Designing a minibinder against a bacterial cupin

The target is a bacterial protein containing a cupin type-2 domain, a fold built from a small barrel of beta strands.

Target sequence: MHITNSEQVTPIHSPHGEVVRELIGKAAGGGDQHSVAHITLPPGTTSLKHYHPVVEESYYILAGRGSLTLGAEKQTLAAGDAVAIPINVVHQIINDGPQPLTFIAVCAPPWTPDCSVFVD

The site combines several strands with nearby loops, including those around Pro15, around His50 and from Trp111 to Asp120. The binder has 71 residues, forming three helices and a C-terminal tail.

Starting binder: SSRIEEVEAEIKRQLRETNAEPYAEPQMRRFRRYLRENLGIDADDDDADLSDAQYRRVKRFLRKYMFALAF

In silico complex, binder last:
Amino acid sequence: MHITNSEQVTPIHSPHGEVVRELIGKAAGGGDQHSVAHITLPPGTTSLKHYHPVVEESYYILAGRGSLTLGAEKQTLAAGDAVAIPINVVHQIINDGPQPLTFIAVCAPPWTPDCSVFVD
Amino acid sequence: SSRIEEVEAEIKRQLRETNAEPYAEPQMRRFRRYLRENLGIDADDDDADLSDAQYRRVKRFLRKYMFALAF
Repeated sequence: MHITNSEQVTPIHSPHGEVVRELIGKAAGGGDQHSVAHITLPPGTTSLKHYHPVVEESYYILAGRGSLTLGAEKQTLAAGDAVAIPINVVHQIINDGPQPLTFIAVCAPPWTPDCSVFVD
Repeated sequence: SSRIEEVEAEIKRQLRETNAEPYAEPQMRRFRRYLRENLGIDADDDDADLSDAQYRRVKRFLRKYMFALAF
């Protein structure tokens, strides 16, 4: 049985402020067909706008609030919300609120840093 | 040693400093693809190196995009 606890994973810190804990995936193990990452955006964090040509993704919000841009749409997400992010659709999540935003990202096939294509 | 080797060493150092070493292989793959596709440079060619303008473009790419964790 492959068990990963987010409190026991060494976080990876992006230069843009994201704090990433891969729970299941290529690096963490336990998933050949998908990945699961625990992601925290501190208050004021703006992630980069991007899309995935191959990887289908979902977010599940654990805590805080996030502003998601998905294609031409924009929506505030809160705890308990799940959102599907189709391939080739440009998206960006930001935390413009006062509390940490924490969410799960599920990707199929498994996420790797080079699966993302940045847009301005 | 070349500017390409200098950049590869910088990438490895940044991965260590940010605990991102498990992603080293895909990140090196991304860098070599960037060289090939955006600059026309084969990183496996021992004679290949970066012009001043290409070096500035590479450093900008590293600073803004290379280490982003874009989910």

All structures and outcomes are computed rather than measured, so scoring higher means better predicted binding. Each step makes one or more mutations in the best binder so far, called the template.

1. What does K64G+Y65F+F67Y do to helix 3 and the tail? It scores far below the template. Originally, binder Lys64 makes a backbone hydrogen bond to target His16, Tyr65 lies against target Leu48 and Phe118, and Phe67 meets target Pro15. The mutant cannot be placed reliably, so no single mutation can be blamed.

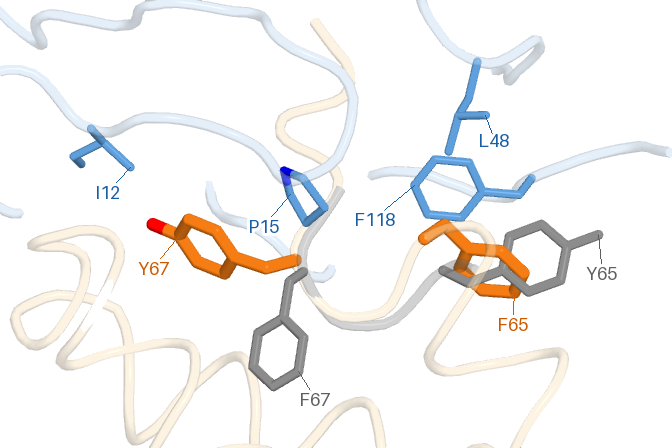
Y65F and F67Y near target Ile12, Pro15, Leu48 and Phe118, with old side chains gray, new ones orange and target residues blue. Dashes in these pictures mark polar contacts in a single prediction; some don't hold up in repeat predictions, and the text doesn't count them.

2. How does A68I in the tail fare? It scores level with the template, which stays. Alanine touches only target Phe118, while isoleucine also reaches Pro15, His16 and Leu48. However, binder Lys64 loses its hydrogen bond and Leu69 leaves target Ser14, perhaps cancelling the gain.

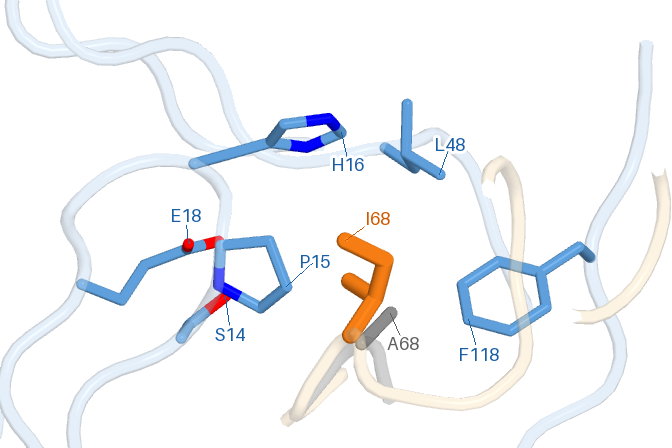
A68I beside target Pro15, His16, Leu48 and Phe118.

3. What comes of Y23F+R29K+F71M? The score falls below the template's. Lacking a hydroxyl, binder Phe23 cannot hydrogen-bond to target Glu22. Lys29 drops arginine's salt bridge to target Asp114, and Met71 keeps the terminal backbone bonds but misses target Val20. Any of these losses could contribute.

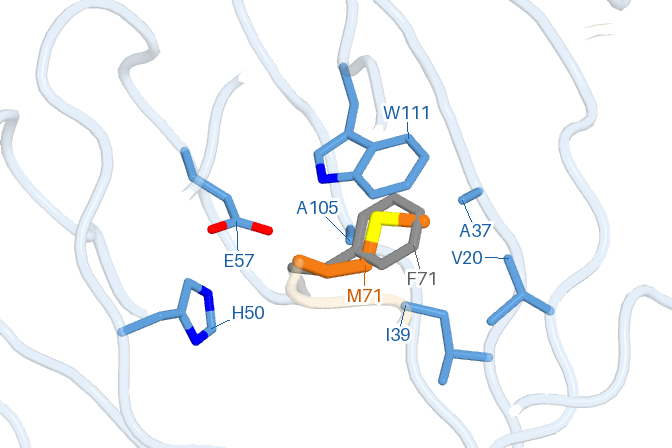
F71M among target Val20, Ala37, Ile39, Ala105 and Trp111.

4. Does K64Y in helix 3 change the score? Not appreciably, and the template stands. Tyrosine retains the backbone bond to target His16 and adds packing against His16 and Leu48. A backbone bond needs no particular side chain, which may explain the tolerance.

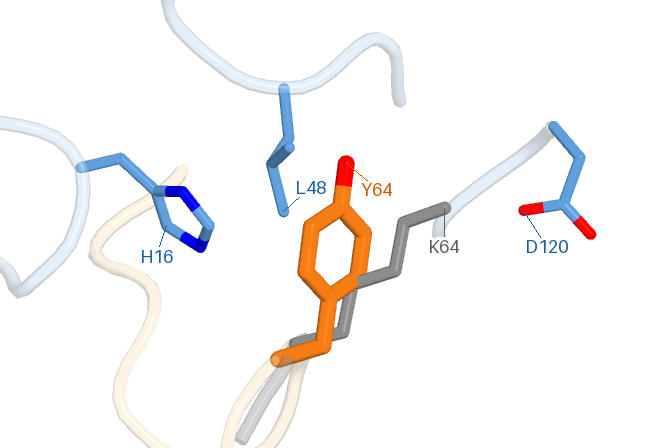
K64Y near target His16, Leu48 and Asp120.

5. What about F67Y alone? It roughly ties with the template and is not kept. Either ring rests on target Pro15, and the hydroxyl finds no partner. This mutation alone therefore does not account for step 1.

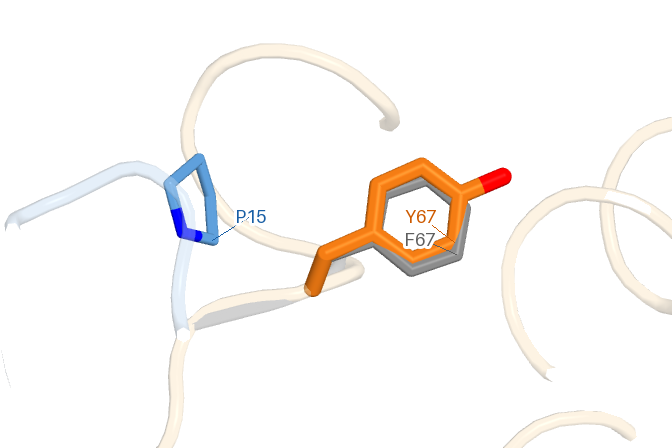
F67Y beside target Pro15.

6. Where does Q27Y+F67R+F71L land? Far below the template. Before, binder Gln27 touches target Pro113, Phe67 covers Pro15, and Phe71 sits in a pocket lined by target Val20, Ala37, Ile39, Ala105 and Trp111. Afterwards the binding geometry is uncertain. Removing two rings from nonpolar surfaces is a plausible but unproven cause.

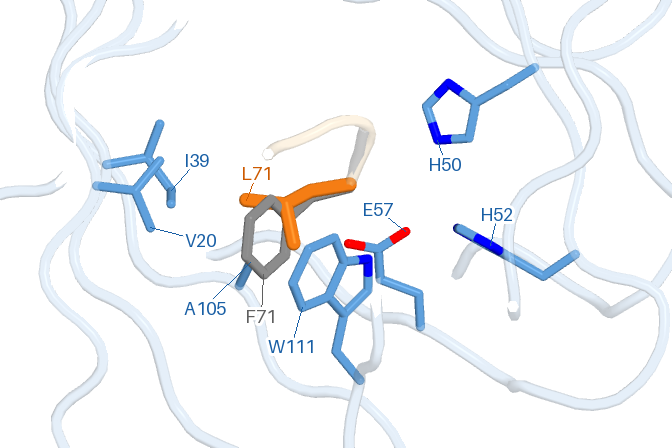
F71L with target Val20, Ile39, Ala105 and Trp111.

7. What is the effect of A70F, next to the binder's last residue? It scores below the template. The ring keeps alanine's contacts with target His50 and Phe118 and its backbone bonds to Trp111 and Ser116, and adds packing on Leu48 and Ser116. But binder Arg30 lets go of target Pro113, and Ala68 of Phe118, suggesting that the bulk displaces neighbours.

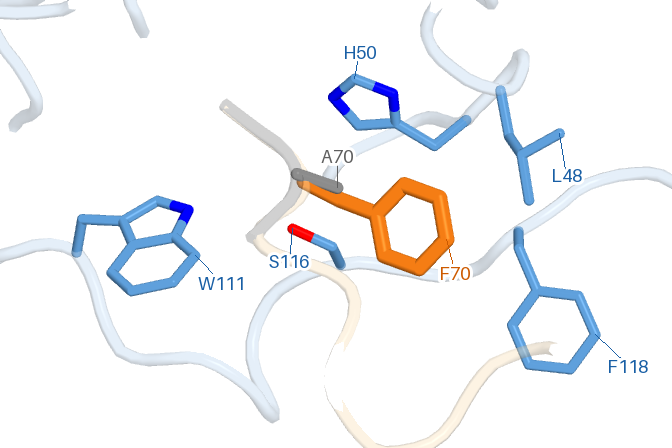
A70F among target Leu48, His50, Trp111, Ser116 and Phe118.

8. How does T18D in helix 1 compare? It scores above the template and replaces it. Aspartate keeps threonine's backbone bond with target His13 and also packs against that residue. Binder Ala68 gains target His16 and Leu48, while Tyr23 loses target Ala27. No salt bridge appears, so the benefit may come from fit more than charge.

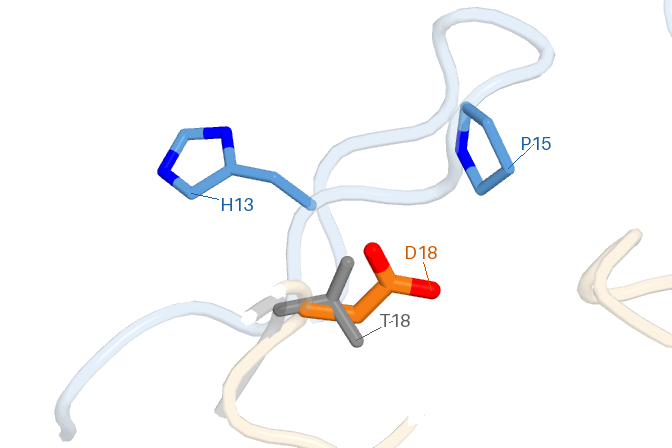
T18D beside target His13 and Pro15.

9. What happens with R30L in helix 2? The design scores below the template. Leucine still touches target Asp114 but cannot reproduce arginine's hydrogen bond to the Pro113 backbone. Binder Asp18 also loses its bond with target His13. These losses apparently outweigh new contacts, including a bond from binder Arg33 to the target's Ser116 backbone.

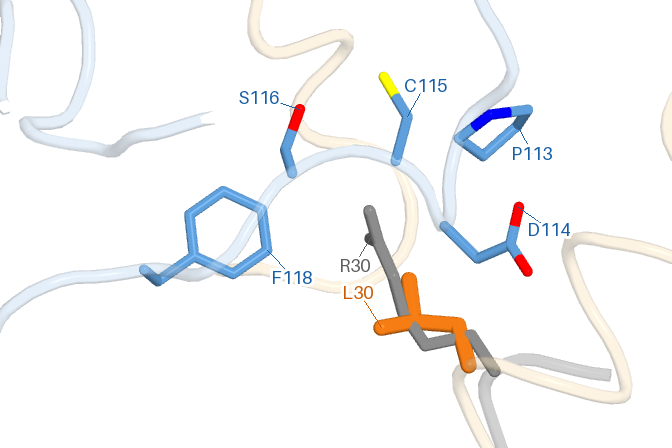
R30L along target Pro113, Asp114, Ser116 and Phe118.

10. And F67L in the tail? Its score lies far below the template's. Leucine meets target Pro15 as phenylalanine does, although neighbouring binder Ala68 loses target His16 and Leu48. Such modest contact changes do not explain so large a drop.

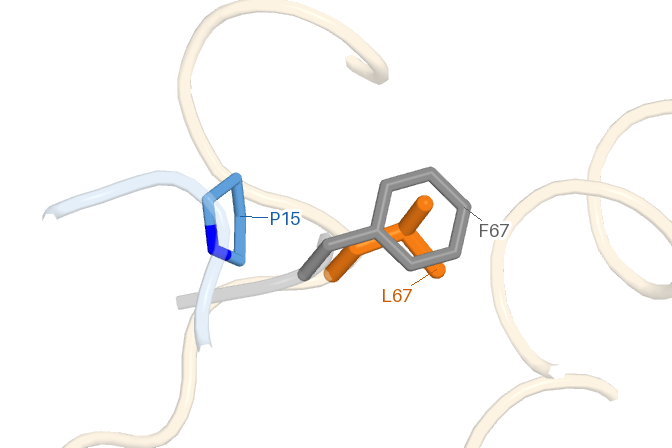
F67L beside target Pro15.

11. What does Y23R+Y65L+L69R yield? A score far below the template's, with no dependable arrangement of the complex. In the template, binder Tyr23 and Leu69 both cover target Ile12 and Trp111, while Tyr65 touches target Phe118 and hydrogen-bonds to Asp120. Two arginines may suit that nonpolar patch poorly, but leucine's inability to bond with Asp120 could matter too.

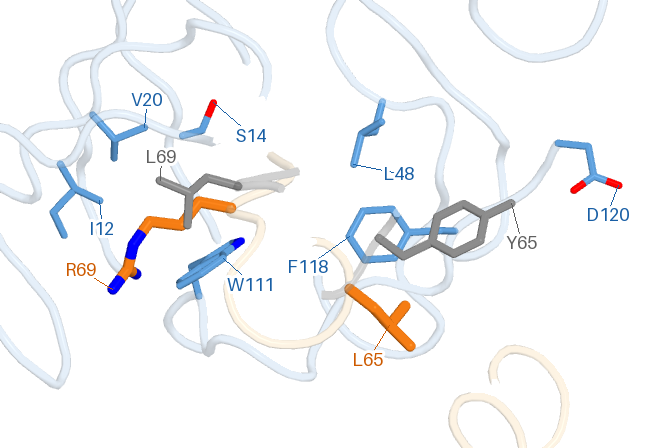
L69R and Y65L near target Ile12, Val20, Trp111, Phe118 and Asp120.

12. How does P26G in helix 2 turn out? It scores above the template and is carried forward. Proline presses against target Thr112, Pro113 and Asp114, whereas glycine only grazes the last two. Meanwhile binder Arg29 and Arg33 gain packing on target Asp114, and Tyr23 on Glu22, though Ala68 loses His16. Removing the rigid ring may let the helix settle against this loop.

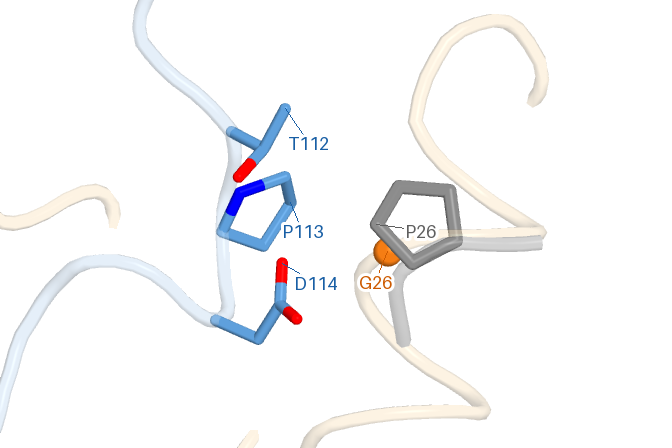
P26G beside target Thr112, Pro113 and Asp114.

13. What follows from Q27Y+M66A+L69A? The trio scores above the template, and all three are kept. Binder Tyr27 touches target Pro113 as glutamine does, and position 66 has no lasting contact either way. Ala69 gives up leucine's packing on target Ile12, Ser14, Val20 and Trp111 but makes a backbone bond to Trp111, while binder Ala20 reaches Ile12. A large side chain at 69 thus looks dispensable, though credit cannot be divided.

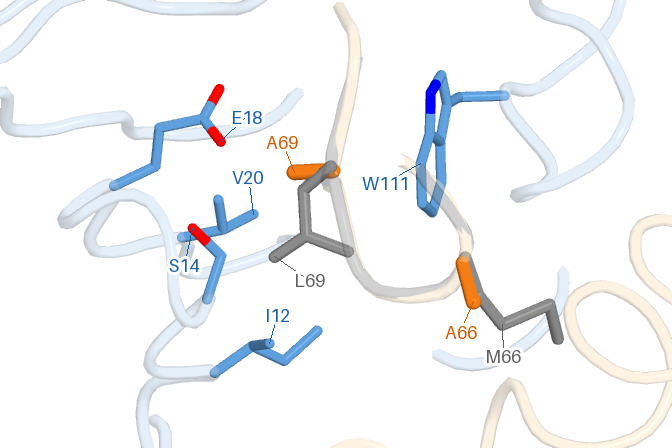
L69A and M66A, with target Ile12, Ser14, Val20 and Trp111.

14. How does D18I+R30L+F67L perform? It scores above the template and takes its place. Binder Ile18 retains the backbone bond with target His13 and adds nonpolar contact with Ile12. Leu30 loses target Pro113 but keeps Asp114 and Phe118, Leu67 stays on Pro15, and the tail sheds two backbone bonds. Both leucines lower the score when tried singly in steps 9 and 10, so either Ile18 compensates or the altered surroundings suit them better.

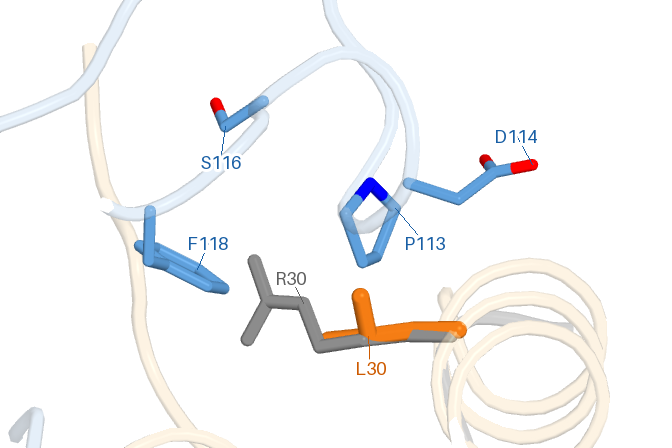
R30L along target Pro113, Asp114, Ser116 and Phe118.

15. What does F71R do at the C-terminus? It scores about even with the template, which remains. Arginine loses target Val20 and Ala37 but still lies against Ile39, Ala105 and Trp111 and forms a salt bridge with Glu22. Its backbone bonds to target His50 and His91 persist, with His52 replacing Tyr59. The charge pairing may offset the lost packing and binder Ala70's reduced contacts.

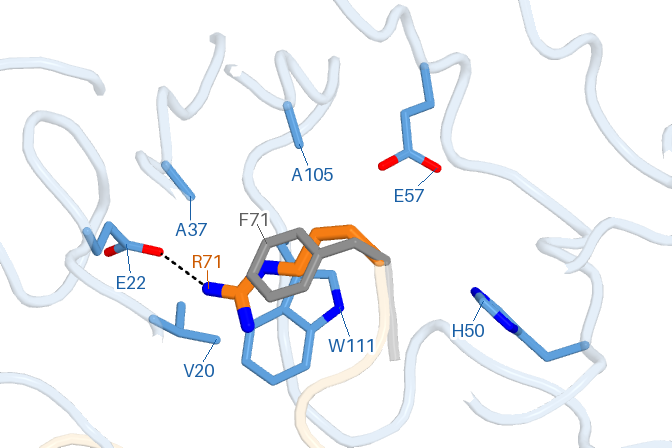
F71R among target Val20, Glu22, Ala37, His50 and Trp111.

16. What is the result of I18T+Y27K+L67F? It scores far below the template. Binder Thr18 only brushes target Pro11, Ile12 and His13, without isoleucine's backbone bond. Lys27 and Phe67 keep their target partners, Pro113 and Pro15. Loosening at His13 may contribute, but these mutations are not separated.

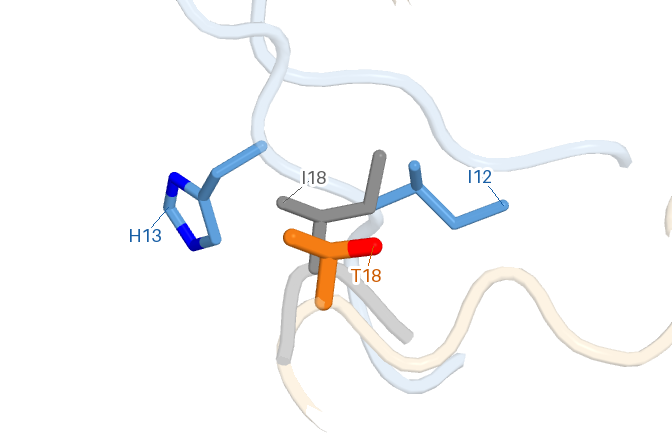
I18T beside target Ile12 and His13.

17. Does Y23H, in the loop after helix 1, move the score? It stays on a par with the template and is not adopted. Histidine loses target Ile12 but preserves the hydrogen bond to Glu22 and the packing on Ala27, Trp111 and Pro113. A smaller ring appears sufficient.

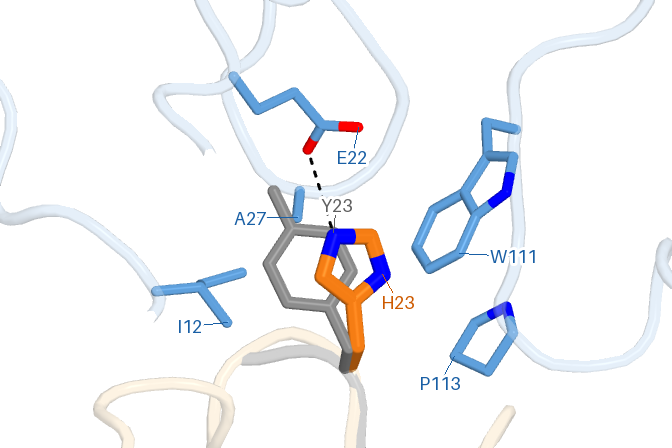
Y23H among target Ile12, Glu22, Ala27, Trp111 and Pro113.

18. How does I18T+Y23F+F71R score? About the same as the template, which is retained. Binder Thr18 loses isoleucine's packing but here keeps the bond with target His13, so threonine need not cause the drop seen in step 16. Phe23 keeps tyrosine's packing without bonding to target Glu22. Arg71 again trades target Val20 and Ala37 for a salt bridge with Glu22, possibly compensating.

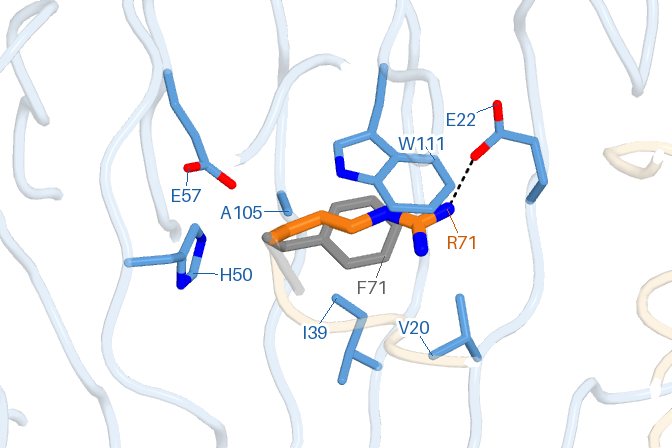
F71R with target Val20, Glu22, Ile39, His50 and Trp111.

The best design comes from step 14 and carries T18I+P26G+Q27Y+R30L+M66A+F67L+L69A. It scores far above the starting binder, and its interface is predicted with confidence.

Final binder: SSRIEEVEAEIKRQLREINAEPYAEGYMRLFRRYLRENLGIDADDDDADLSDAQYRRVKRFLRKYALAAAF

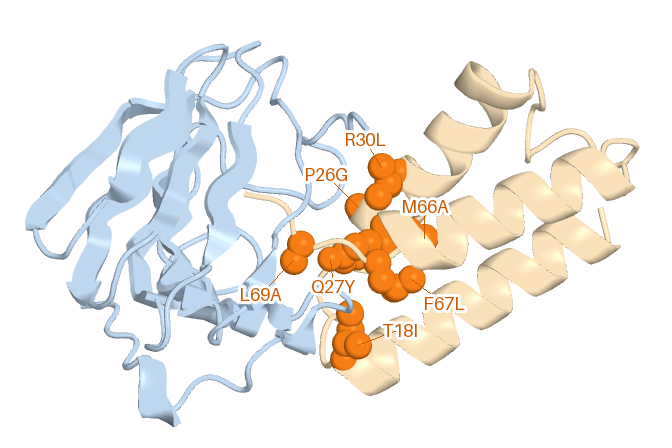
The final complex, with the target pale blue, the binder pale orange and side chains that differ from the start as orange spheres.

The predictions favor a binder whose last residue enters the target's pocket and bonds through its backbone to His50 and His91. Phenylalanine at binder position 71 fits the nonpolar lining, and arginine does about as well while reaching target Glu22. Alanine is preferred to phenylalanine at 70 and suffices at 68 and 69. The final design also keeps Tyr65 against target Leu48, Phe118 and Asp120.

Elsewhere, the predictions favor a backbone bond from binder position 18 to target His13, with isoleucine adding packing, and a ring at 23 against target Trp111 and Pro113. Along the target's Pro113 loop, glycine is preferred to proline at binder position 26, while Arg29 and Arg33 supply polar contacts to Asp114. Leucines at 30 and 67 are supported only in combination with Ile18 and the earlier changes.

The predictions argue against crowding position 70, and against replacing several interface aromatics at once with charged or smaller side chains. Added bulk at 64 or 68 brings more contacts but no expected gain in binding.